# Editing an antibody Fv against transcription-repair coupling factor

The starting design is an antibody Fv that sits on a mostly helical patch of transcription-repair coupling factor from Cytophagales, whose sequence here may be a single domain. Nothing has been assayed: every structure and every effect on binding is a model's prediction.

Target: MANLKKGFVHTVFFWLKDKTNEADHKALHAGLLELSKIDLIQTAYVGLPADTNRAVIDSSYQFSITFVFDTPEQQAAYQTDPDHLAFVEKCSHLWEKVVVYDAES

Starting design: VH: EVQLVQSGAEVKKPGESLKISCKGSGYTYTYYWAGWVRQMPGKGLEWMGLIFDPIDLIEYSPSFQGQVTISADKSITTAYLQWSSLKASDTAMYYCARRYHEESRNRWSWGQGTLVTVSS VL: DIVMTQTPLSSPVTLGQPASISCRSSQSLLSALGKTYLSWLQQRPGQPPRLLIYEASNRDSGVPDRFSGSGAGTDFTLKISRVEAEDVGVYYCMQTIHLPYTFGGGTKVEIK

Structure prediction before any mutation:
């Protein structure tokens, strides 16, 4: 078994308002890639639904992120980071729904 | 361009409640972001706190924590600042401010101010 | 809290001459994405604050080019190349990198 690190894992799934709009898709993707550069984030993943198909798989979203922080305090600081607030202001009109899963070990 | 219009001047007595508003216009989005700033007579600007509804963020400057309540109504693009019990020391000009939603730049728009006078 | 120190407190200036205002922060205002969260505001007598400069050096829409901002990290400067009568007022620097946001103490510009 790999070494299990203690930390805070912040996972978000995004559903676009207009799933057929290529400009919206590119804008949210670029915004998420920029967001991933915030230095409070220890490990960042930005992805799309994988090409997998089982009954338990929800692939209805357009983007996912998984950001790992060392502590809950760093995740809280991330929430008020000015680059995070700028991302939300720029991109939040693009999505109809977000779902957040926060987990800690 | 975003226009911020604040509610009119208020004359109140100590112990009374008050809720002042800041309405945004020119917005095409349902999400709302507002900061509140106090300027005491003849003094500089003091950050009070903000609300940023898209992430359920409400934050207060430490000296204002527990002294005021910041809230918003997304359906009418309006932010509020409210006191449950005013003091004479709350006499000040209150400004709302928010960032422009243009390419996520750190640009700020300011309301015209709401003068609150609290005297017996 | 980030402390913002402005100098001078008062800047009486002969009409048509330059003015220079300094702002120093207790911490860097540069983010990991390379953005500088420093704004300059103008407050004319009896008026609300107005944005002049954002991200240290960018003029806001409608701001005359006699206003310029410079600096990086913790040291910032606002310059007015030739002061006009309409430039009378108090100027504030404002940091928005970390909550609570904070302002400099203000610099009053007036015509002598």
């Amino acid at each position: 078994m790999a070494n299990l690190k203690k930390g805070f894992v912040h996972t978000v799934f995004f559903w676009l308002k207009d799933k057929t709009n290529e400009a919206d898709h590119k804008a949210l993707h670029a915004g998420l890639l920029e967001l991933s550069k915030i230095d409070l984030i220890q490990t960042a993943y930005v992805g799309l639904p994988a090409d997998t198909n089982r009954a338990v798989i929800d692939s209805s979203y357009q983007f996912s992120i998984t950001f790992v922080f060392d502590t809950p305090e760093q995740q809280a600081a991330y929430q008020t980071d000015p680059d995070h607030l700028a991302f939300v202001e720029k991109c939040s009109h693009l999505w109809e729904k977000v779902v957040v899963y926060d987990a800690e070990s | 361009e975003v226009q911020l219009v604040q509610s009119g001047a208020e004359v109140k007595k100590p112990g009374e409640s008050l809720k002042i508003s800041c309405k945004g216009s020119g917005y095409t989005y349902t999400y709302y972001w507002a900061g509140w700033v106090r300027q005491m007579p003849g003094k500089g600007l003091e950050w009070m706190g903000l609300i940023f509804d898209p992430i359920d963020l409400i934050e207060y400057s430490p000296s204002f924590q527990g002294q005021v309540t910041i809230s918003a109504d997304k359906s009418i693009t309006t932010a509020y600042l409210q006191w449950s019990s005013l003091k004479a020391s709350d006499t000040a000009m209150y400004y709302c401010a928010r960032r422009y939603h243009e390419e996520s730049r750190n640009r700020w728009s300011w309301g015209q101010g709401t003068l609150v006078t609290v005297s017996s | 809290d980030i402390v913002m120190t402005q100098t001078p407190l008062s800047s009486p200036v002969t009409l048509g001459q330059p003015a220079s205002i300094s702002c120093r922060s207790s911490q860097s205002l540069l983010s990991a994405l390379g953005k500088t969260y420093l704004s300059w505001l103008q407050q004319r007598p009896g008026q609300p604050p107005r944005l002049l400069i954002y991200e240290a050096s960018n003029r806001d829409s409608g701001v005359p080019d006699r206003f310029s901002g410079s600096g990086a990290g913790t040291d910032f400067t606002l310059k007015i190349s030739r002061v006009e009568a309409e430039d009378v007022g108090v100027y504030y620097c404002m940091q928005t990198i970390h909550l609570p946001y904070t302002f400099g103490g203000g610099t009053k510009v007036e015509i002598k």

The prefixes H: and L: mark the binder's heavy and light chains, and target residues have none. Numbering runs sequentially along each chain.

On the heavy side, H:Phe52 lies against Leu85, Val88 and Glu89, H:Arg99 forms a salt bridge with Glu89, and H:His101 meets Lys90. On the light side, L:Leu33 nestles among Glu34, Lys37, Ile38 and Asp83, L:Ser31 and L:Tyr37 hydrogen-bond to Asp83, and L:Ile97 rests on Pro82. Each step edits the template, meaning the best design so far.

## Step 1: L:L33D

How should L:L33D rank against the template? Far below it in predicted binding. The leucine in CDR-L1 touches Glu34, Lys37, Ile38 and Asp83, whereas the aspartate variant cannot be placed reliably on the target. A short acid plausibly sacrifices nonpolar packing while repelling two acidic neighbours. Leucine stays.

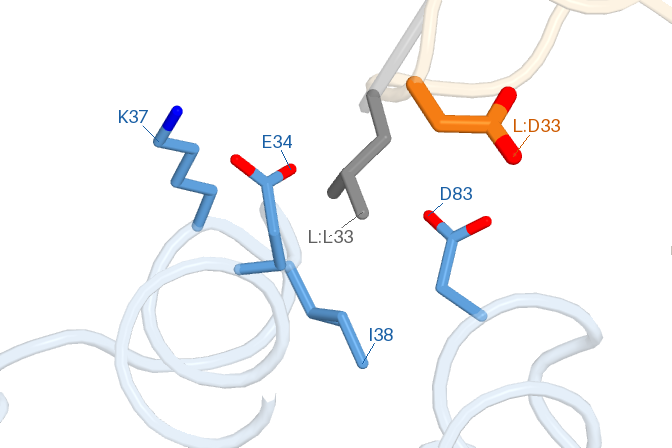
L:L33D beside Glu34, Lys37, Ile38 and Asp83, with the old side chain gray, the new one orange and target residues blue. Here and below, any dashes link polar atoms that lie close in one sampled model; some don't hold up in repeat predictions, and the text doesn't count them.

## Step 2: H:F52W

What happens to binding with H:F52W? It is predicted to deteriorate sharply. Phenylalanine in CDR-H2 covers Leu85, Val88 and Glu89, and with tryptophan no dependable binding arrangement emerges. Perhaps the larger ring cannot fit against this helix. The edit is dropped.

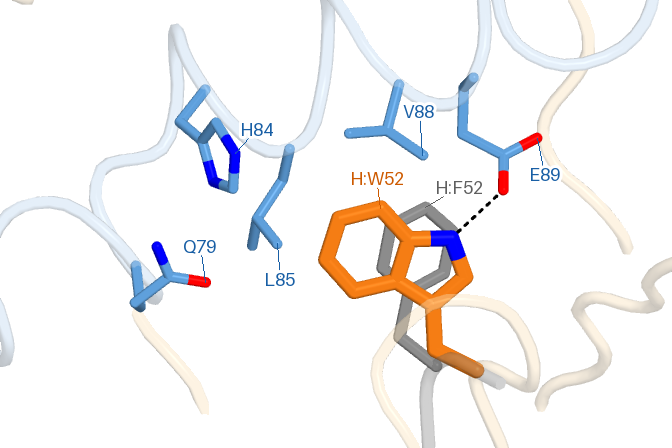
H:F52W with the target's His84, Leu85, Val88 and Glu89.

## Step 3: H:H101Y + L:L33E

Which binds more tightly, H:H101Y + L:L33E or the template? The template is predicted to, and it stays. H:Tyr101 keeps histidine's contact with Lys90 and adds Glu89. L:Glu33 gains a backbone hydrogen bond to Asp83, but loses Lys37 and Ile38 and brings its negative charge close to Glu34 and Asp83. H:Ile55 also leaves His84. Repulsion is a reasonable suspect, though this step alone cannot separate the edits.

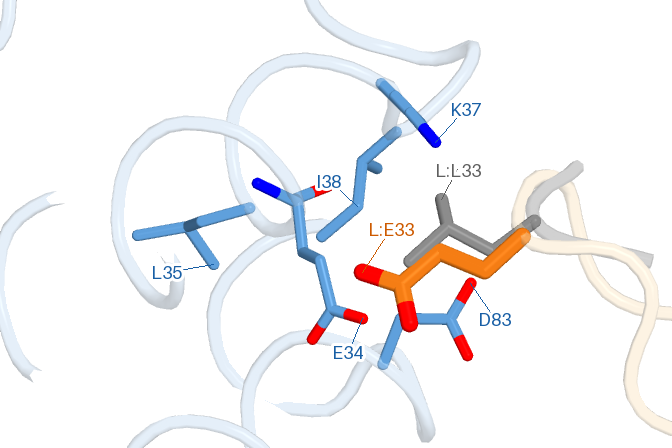
L:L33E with the target's Glu34, Lys37, Ile38 and Asp83.

## Step 4: L:L33F

Where does L:L33F rank? Its computed binding falls below the template's, so leucine remains. Phenylalanine keeps Glu34, Ile38 and Asp83 and exchanges Lys37 for Leu35, while both it and L:Ala32 gain backbone hydrogen bonds to Asp83. Since those gains do not pay off, the site seems to care about shape as well as hydrophobicity.

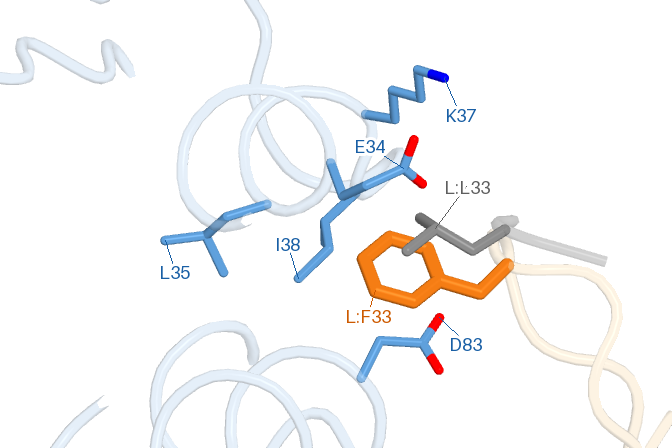
L:L33F among the target's Glu34, Leu35, Lys37, Ile38 and Asp83.

## Step 5: H:H101Y

What does H:H101Y alone do to binding? It is predicted to improve it, and the variant becomes the template. Histidine in CDR-H3 reaches only Lys90, while tyrosine spans Ala86, Glu89 and Lys90. The longer aromatic side chain probably covers more of the helix. This also points to L:L33E as the liability in step 3.

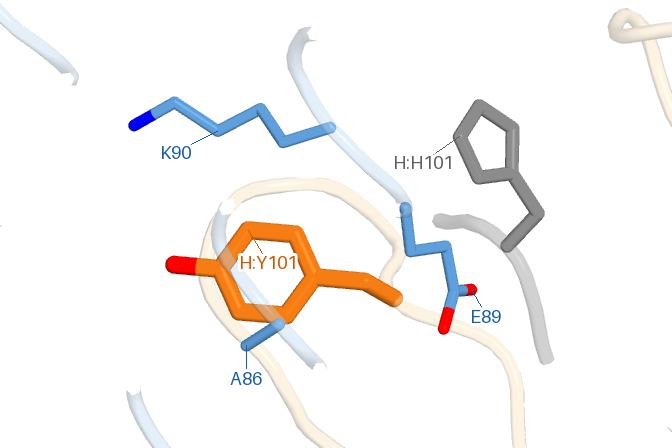
H:H101Y near Ala86, Glu89 and Lys90, with the old binder laid onto the new pose.

## Step 6: H:E102G

Between H:E102G and the template, which holds the target more tightly? The prediction favors the template, so glutamate stays. Neither residue makes a lasting target contact, yet H:Tyr101 loses Ala86 and L:Ala32 loses Ile38. Glycine may loosen the loop that positions the neighbouring tyrosine.

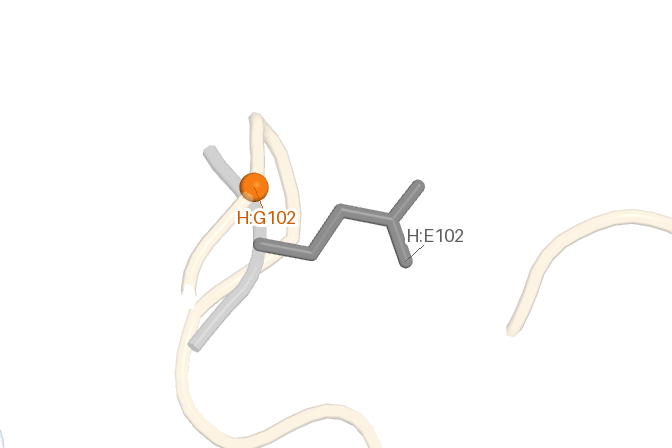
H:E102G, with no target residue near enough to be drawn.

## Step 7: H:R99G + L:I97L

How should we rank H:R99G + L:I97L? Far below the template in modelled binding, and neither edit is kept. In this template H:Arg99 only grazes Pro82, Leu85, Ala86 and Glu89, and glycine retains just a faint touch on Glu89, which now pairs with H:Arg98. L:Leu97 rests on Pro82 as isoleucine does. Losing arginine's bulk and charge may matter, but the contacts hardly explain so large a fall.

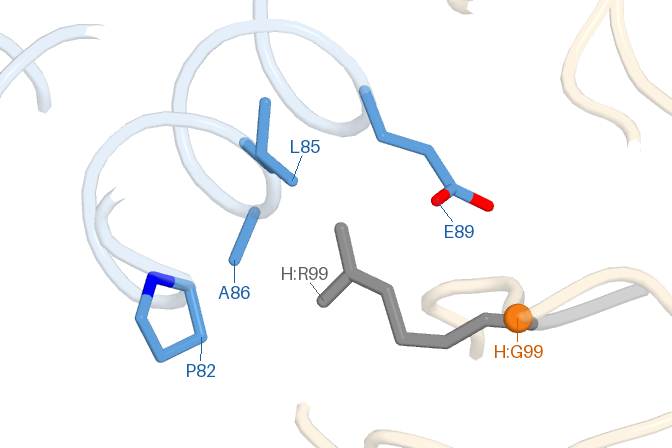
H:R99G with the target's Pro82, Leu85, Ala86 and Glu89.

## Step 8: L:I97F

What becomes of binding with L:I97F? It is expected to improve, and the edit joins the template. Both side chains in CDR-L3 lie against Pro82, but L:Tyr37 now gains a hydrogen bond to that proline's backbone. Aromatic faces pair well with proline rings, so phenylalanine may seat this region more snugly.

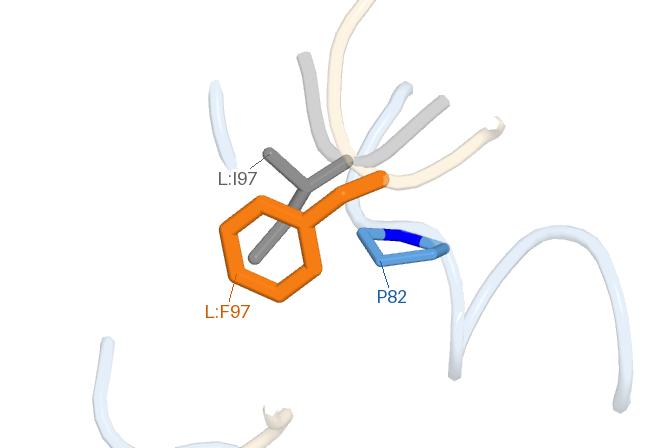
L:I97F beside the target's Pro82.

## Step 9: H:Y100P + H:S104G

Compare H:Y100P + H:S104G with the template: which binds more tightly? The template, by prediction, so both edits are dropped. The old residues have no steady hold on the target, and the new ones merely brush Glu89. H:Tyr32 gains Glu89 and H:Trp33 shifts from Glu89 to Leu85, while H:Tyr101 loses Ala86 and L:Leu33 loses Ile38. Proline restricts a backbone and glycine frees it, so together they may reshape CDR-H3.

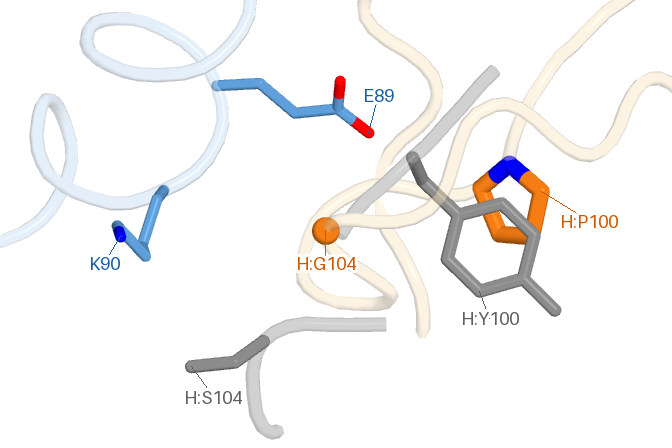
H:Y100P + H:S104G with the target's Glu89 and Lys90.

## Step 10: H:E103G + L:A32S

Where should H:E103G + L:A32S stand? Above the template in predicted binding, and both edits carry forward. L:Ala32 touches Ile38 and Asp39; serine gives up Ile38 but adds a hydrogen bond to the backbone of Asp39, in a target loop. H:Glu103 has no stable contact, whereas glycine skims Lys90, and H:Tyr29 picks up His93. The new bond could help, as could removing an acid near an acidic surface, but neither edit is tested alone.

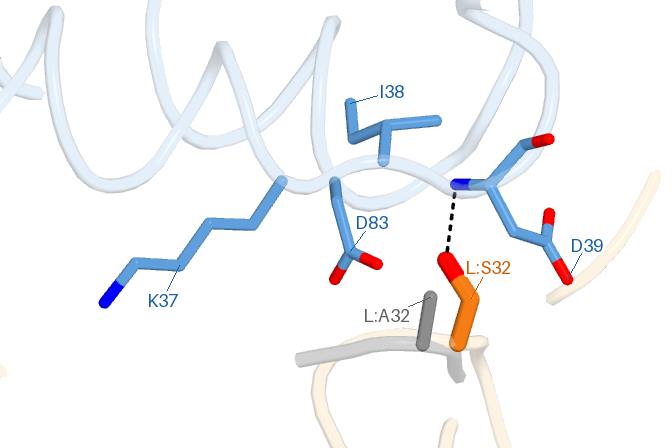
L:A32S with the target's Lys37, Ile38, Asp39 and Asp83.

## Step 11: L:S32V + L:L99S

What happens when the binder carries L:S32V + L:L99S? Computed binding deteriorates greatly, and the template stands. Valine still touches Asp39 but lacks serine's hydrogen bond, and L:Ser99 gives up leucine's contact with Thr80. L:Leu33 also loses Ile38 and the backbone hydrogen bond to Asp83 that it makes in the template. The pair seems to weaken two light-chain footholds at once.

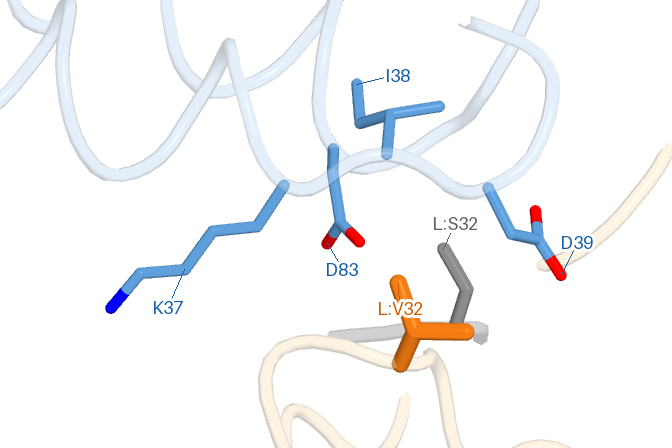
L:S32V beside the target's Lys37, Ile38, Asp39 and Asp83.

## Step 12: H:Y31F

Which is the tighter binder, H:Y31F or the template? Neither: they are predicted to be about equivalent, and tyrosine stays. Tyrosine in CDR-H1 leans on Glu89, whereas phenylalanine only grazes Ser92, and H:Ile55 gains Val88. Either the hydroxyl contributes little or the small changes offset one another.

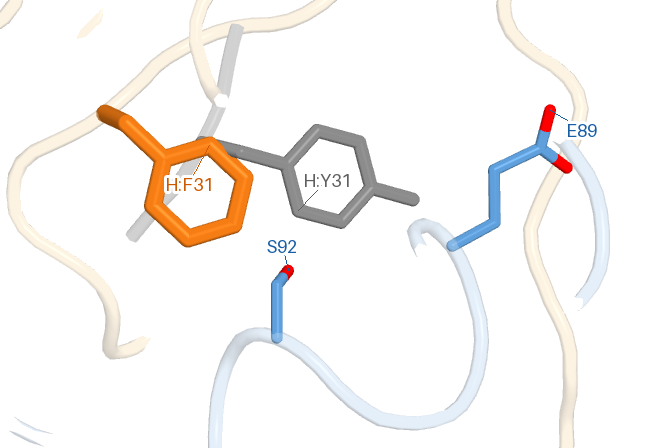
H:Y31F with the target's Glu89 and Ser92.

## Step 13: H:R99K + L:Y37F

How does H:R99K + L:Y37F rank? About level in modelled binding, leaving the template unchanged. Lysine preserves arginine's salt bridge with Glu89. L:Phe37 loses tyrosine's hydrogen bonds to Asp83 and the Pro82 backbone but lies against both residues, while H:Pro54 gains Ser92 and H:Ile55 gains Val88. The charge and the ring may be what count, since interface hydrogen bonds often just replace bonds to water.

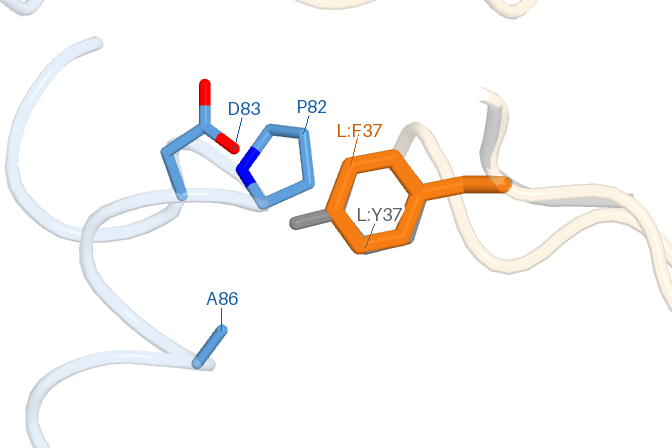
L:Y37F with the target's Pro82, Asp83 and Ala86.

## Step 14: H:R99Q + L:L33H

How does binding respond to H:R99Q + L:L33H? It is expected to weaken steeply, so the pair is discarded. Neutral glutamine reduces the Glu89 salt bridge to a glancing contact. Histidine keeps Glu34 and Asp83 and hydrogen-bonds to the Glu34 backbone, but loses Lys37 and Ile38. Gains elsewhere, including a hydrogen bond from H:Tyr31 to Glu89, apparently cannot replace the lost charge pairing and nonpolar packing.

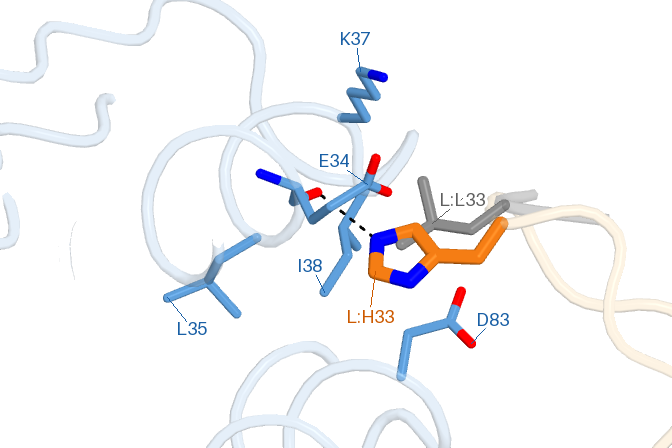
L:L33H with the target's Glu34, Lys37, Ile38 and Asp83.

## Step 15: H:Y101I + L:L33Y

Set H:Y101I + L:L33Y beside the template: which binds more tightly? The template, by a wide predicted margin, and it is retained. H:Ile101 keeps Ala86 and Glu89 and adds a backbone hydrogen bond to the latter, but loses Lys90. L:Tyr33 keeps Glu34 and Asp83 but loses Lys37 and Ile38. Although H:Ile55 gains packing and H:Arg98 pairs with Glu89, poorer fit at one or both edited sites probably outweighs this.

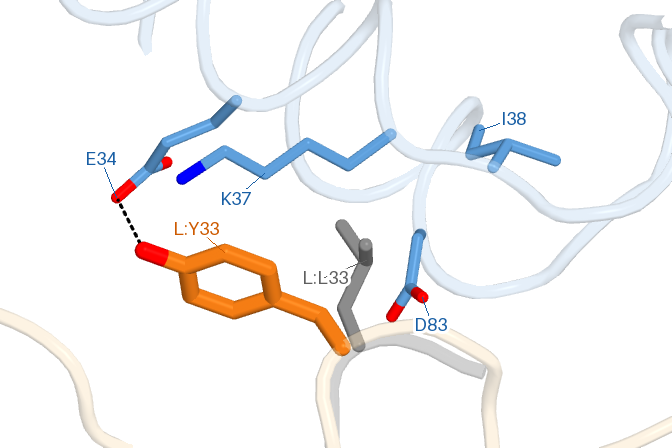
L:L33Y beside the target's Glu34, Lys37, Ile38 and Asp83.

## The resulting design

The best design comes from step 10 and carries H:H101Y + H:E103G + L:A32S + L:I97F. It is predicted to bind far better than the start, with a confidently modelled interface.

Final design: VH: EVQLVQSGAEVKKPGESLKISCKGSGYTYTYYWAGWVRQMPGKGLEWMGLIFDPIDLIEYSPSFQGQVTISADKSITTAYLQWSSLKASDTAMYYCARRYYEGSRNRWSWGQGTLVTVSS VL: DIVMTQTPLSSPVTLGQPASISCRSSQSLLSSLGKTYLSWLQQRPGQPPRLLIYEASNRDSGVPDRFSGSGAGTDFTLKISRVEAEDVGVYYCMQTFHLPYTFGGGTKVEIK

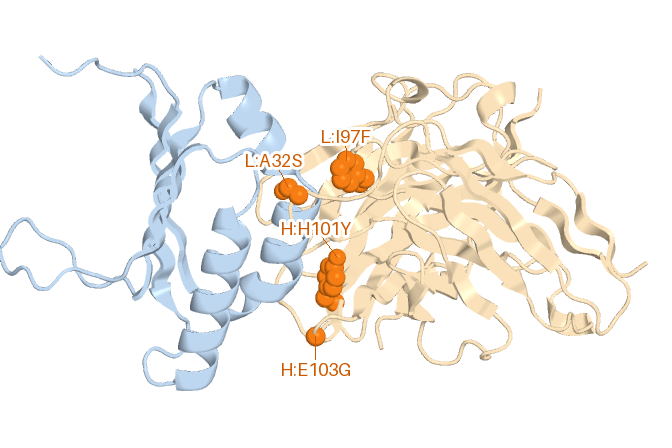
The whole final complex, with the target pale blue, the binder pale orange and side chains that differ from the start as orange spheres.

## What does this target want from a binder?

Along the helical stretch from Pro82 to Lys90, the predictions favor aromatic rings of suitable size: L:Phe97 on Pro82, H:Phe52 across Leu85, Val88 and Glu89, and H:Tyr101 over Ala86, Glu89 and Lys90. Beside Lys37 and Ile38 they favor the branched, nonpolar L:Leu33. Every variant replacing it fares worse, and all that can be placed lose its Lys37 contact.

Paired edits give less certain guidance. They suggest a positive side chain, H:Arg99 or lysine, facing Glu89, and a ring, L:Tyr37 or phenylalanine, against Pro82 and Asp83. They also favor the small hydrogen-bonding L:Ser32 at Asp39, together with H:Gly103, and the nonpolar L:Leu99 on Thr80.

The predictions argue against acids or rings in place of L:Leu33, tryptophan in place of H:Phe52 and, more tentatively, removing the charge of H:Arg99. Glycine and proline in CDR-H3 need judging site by site, because even a residue with no steady target contact can shift those that carry the interface.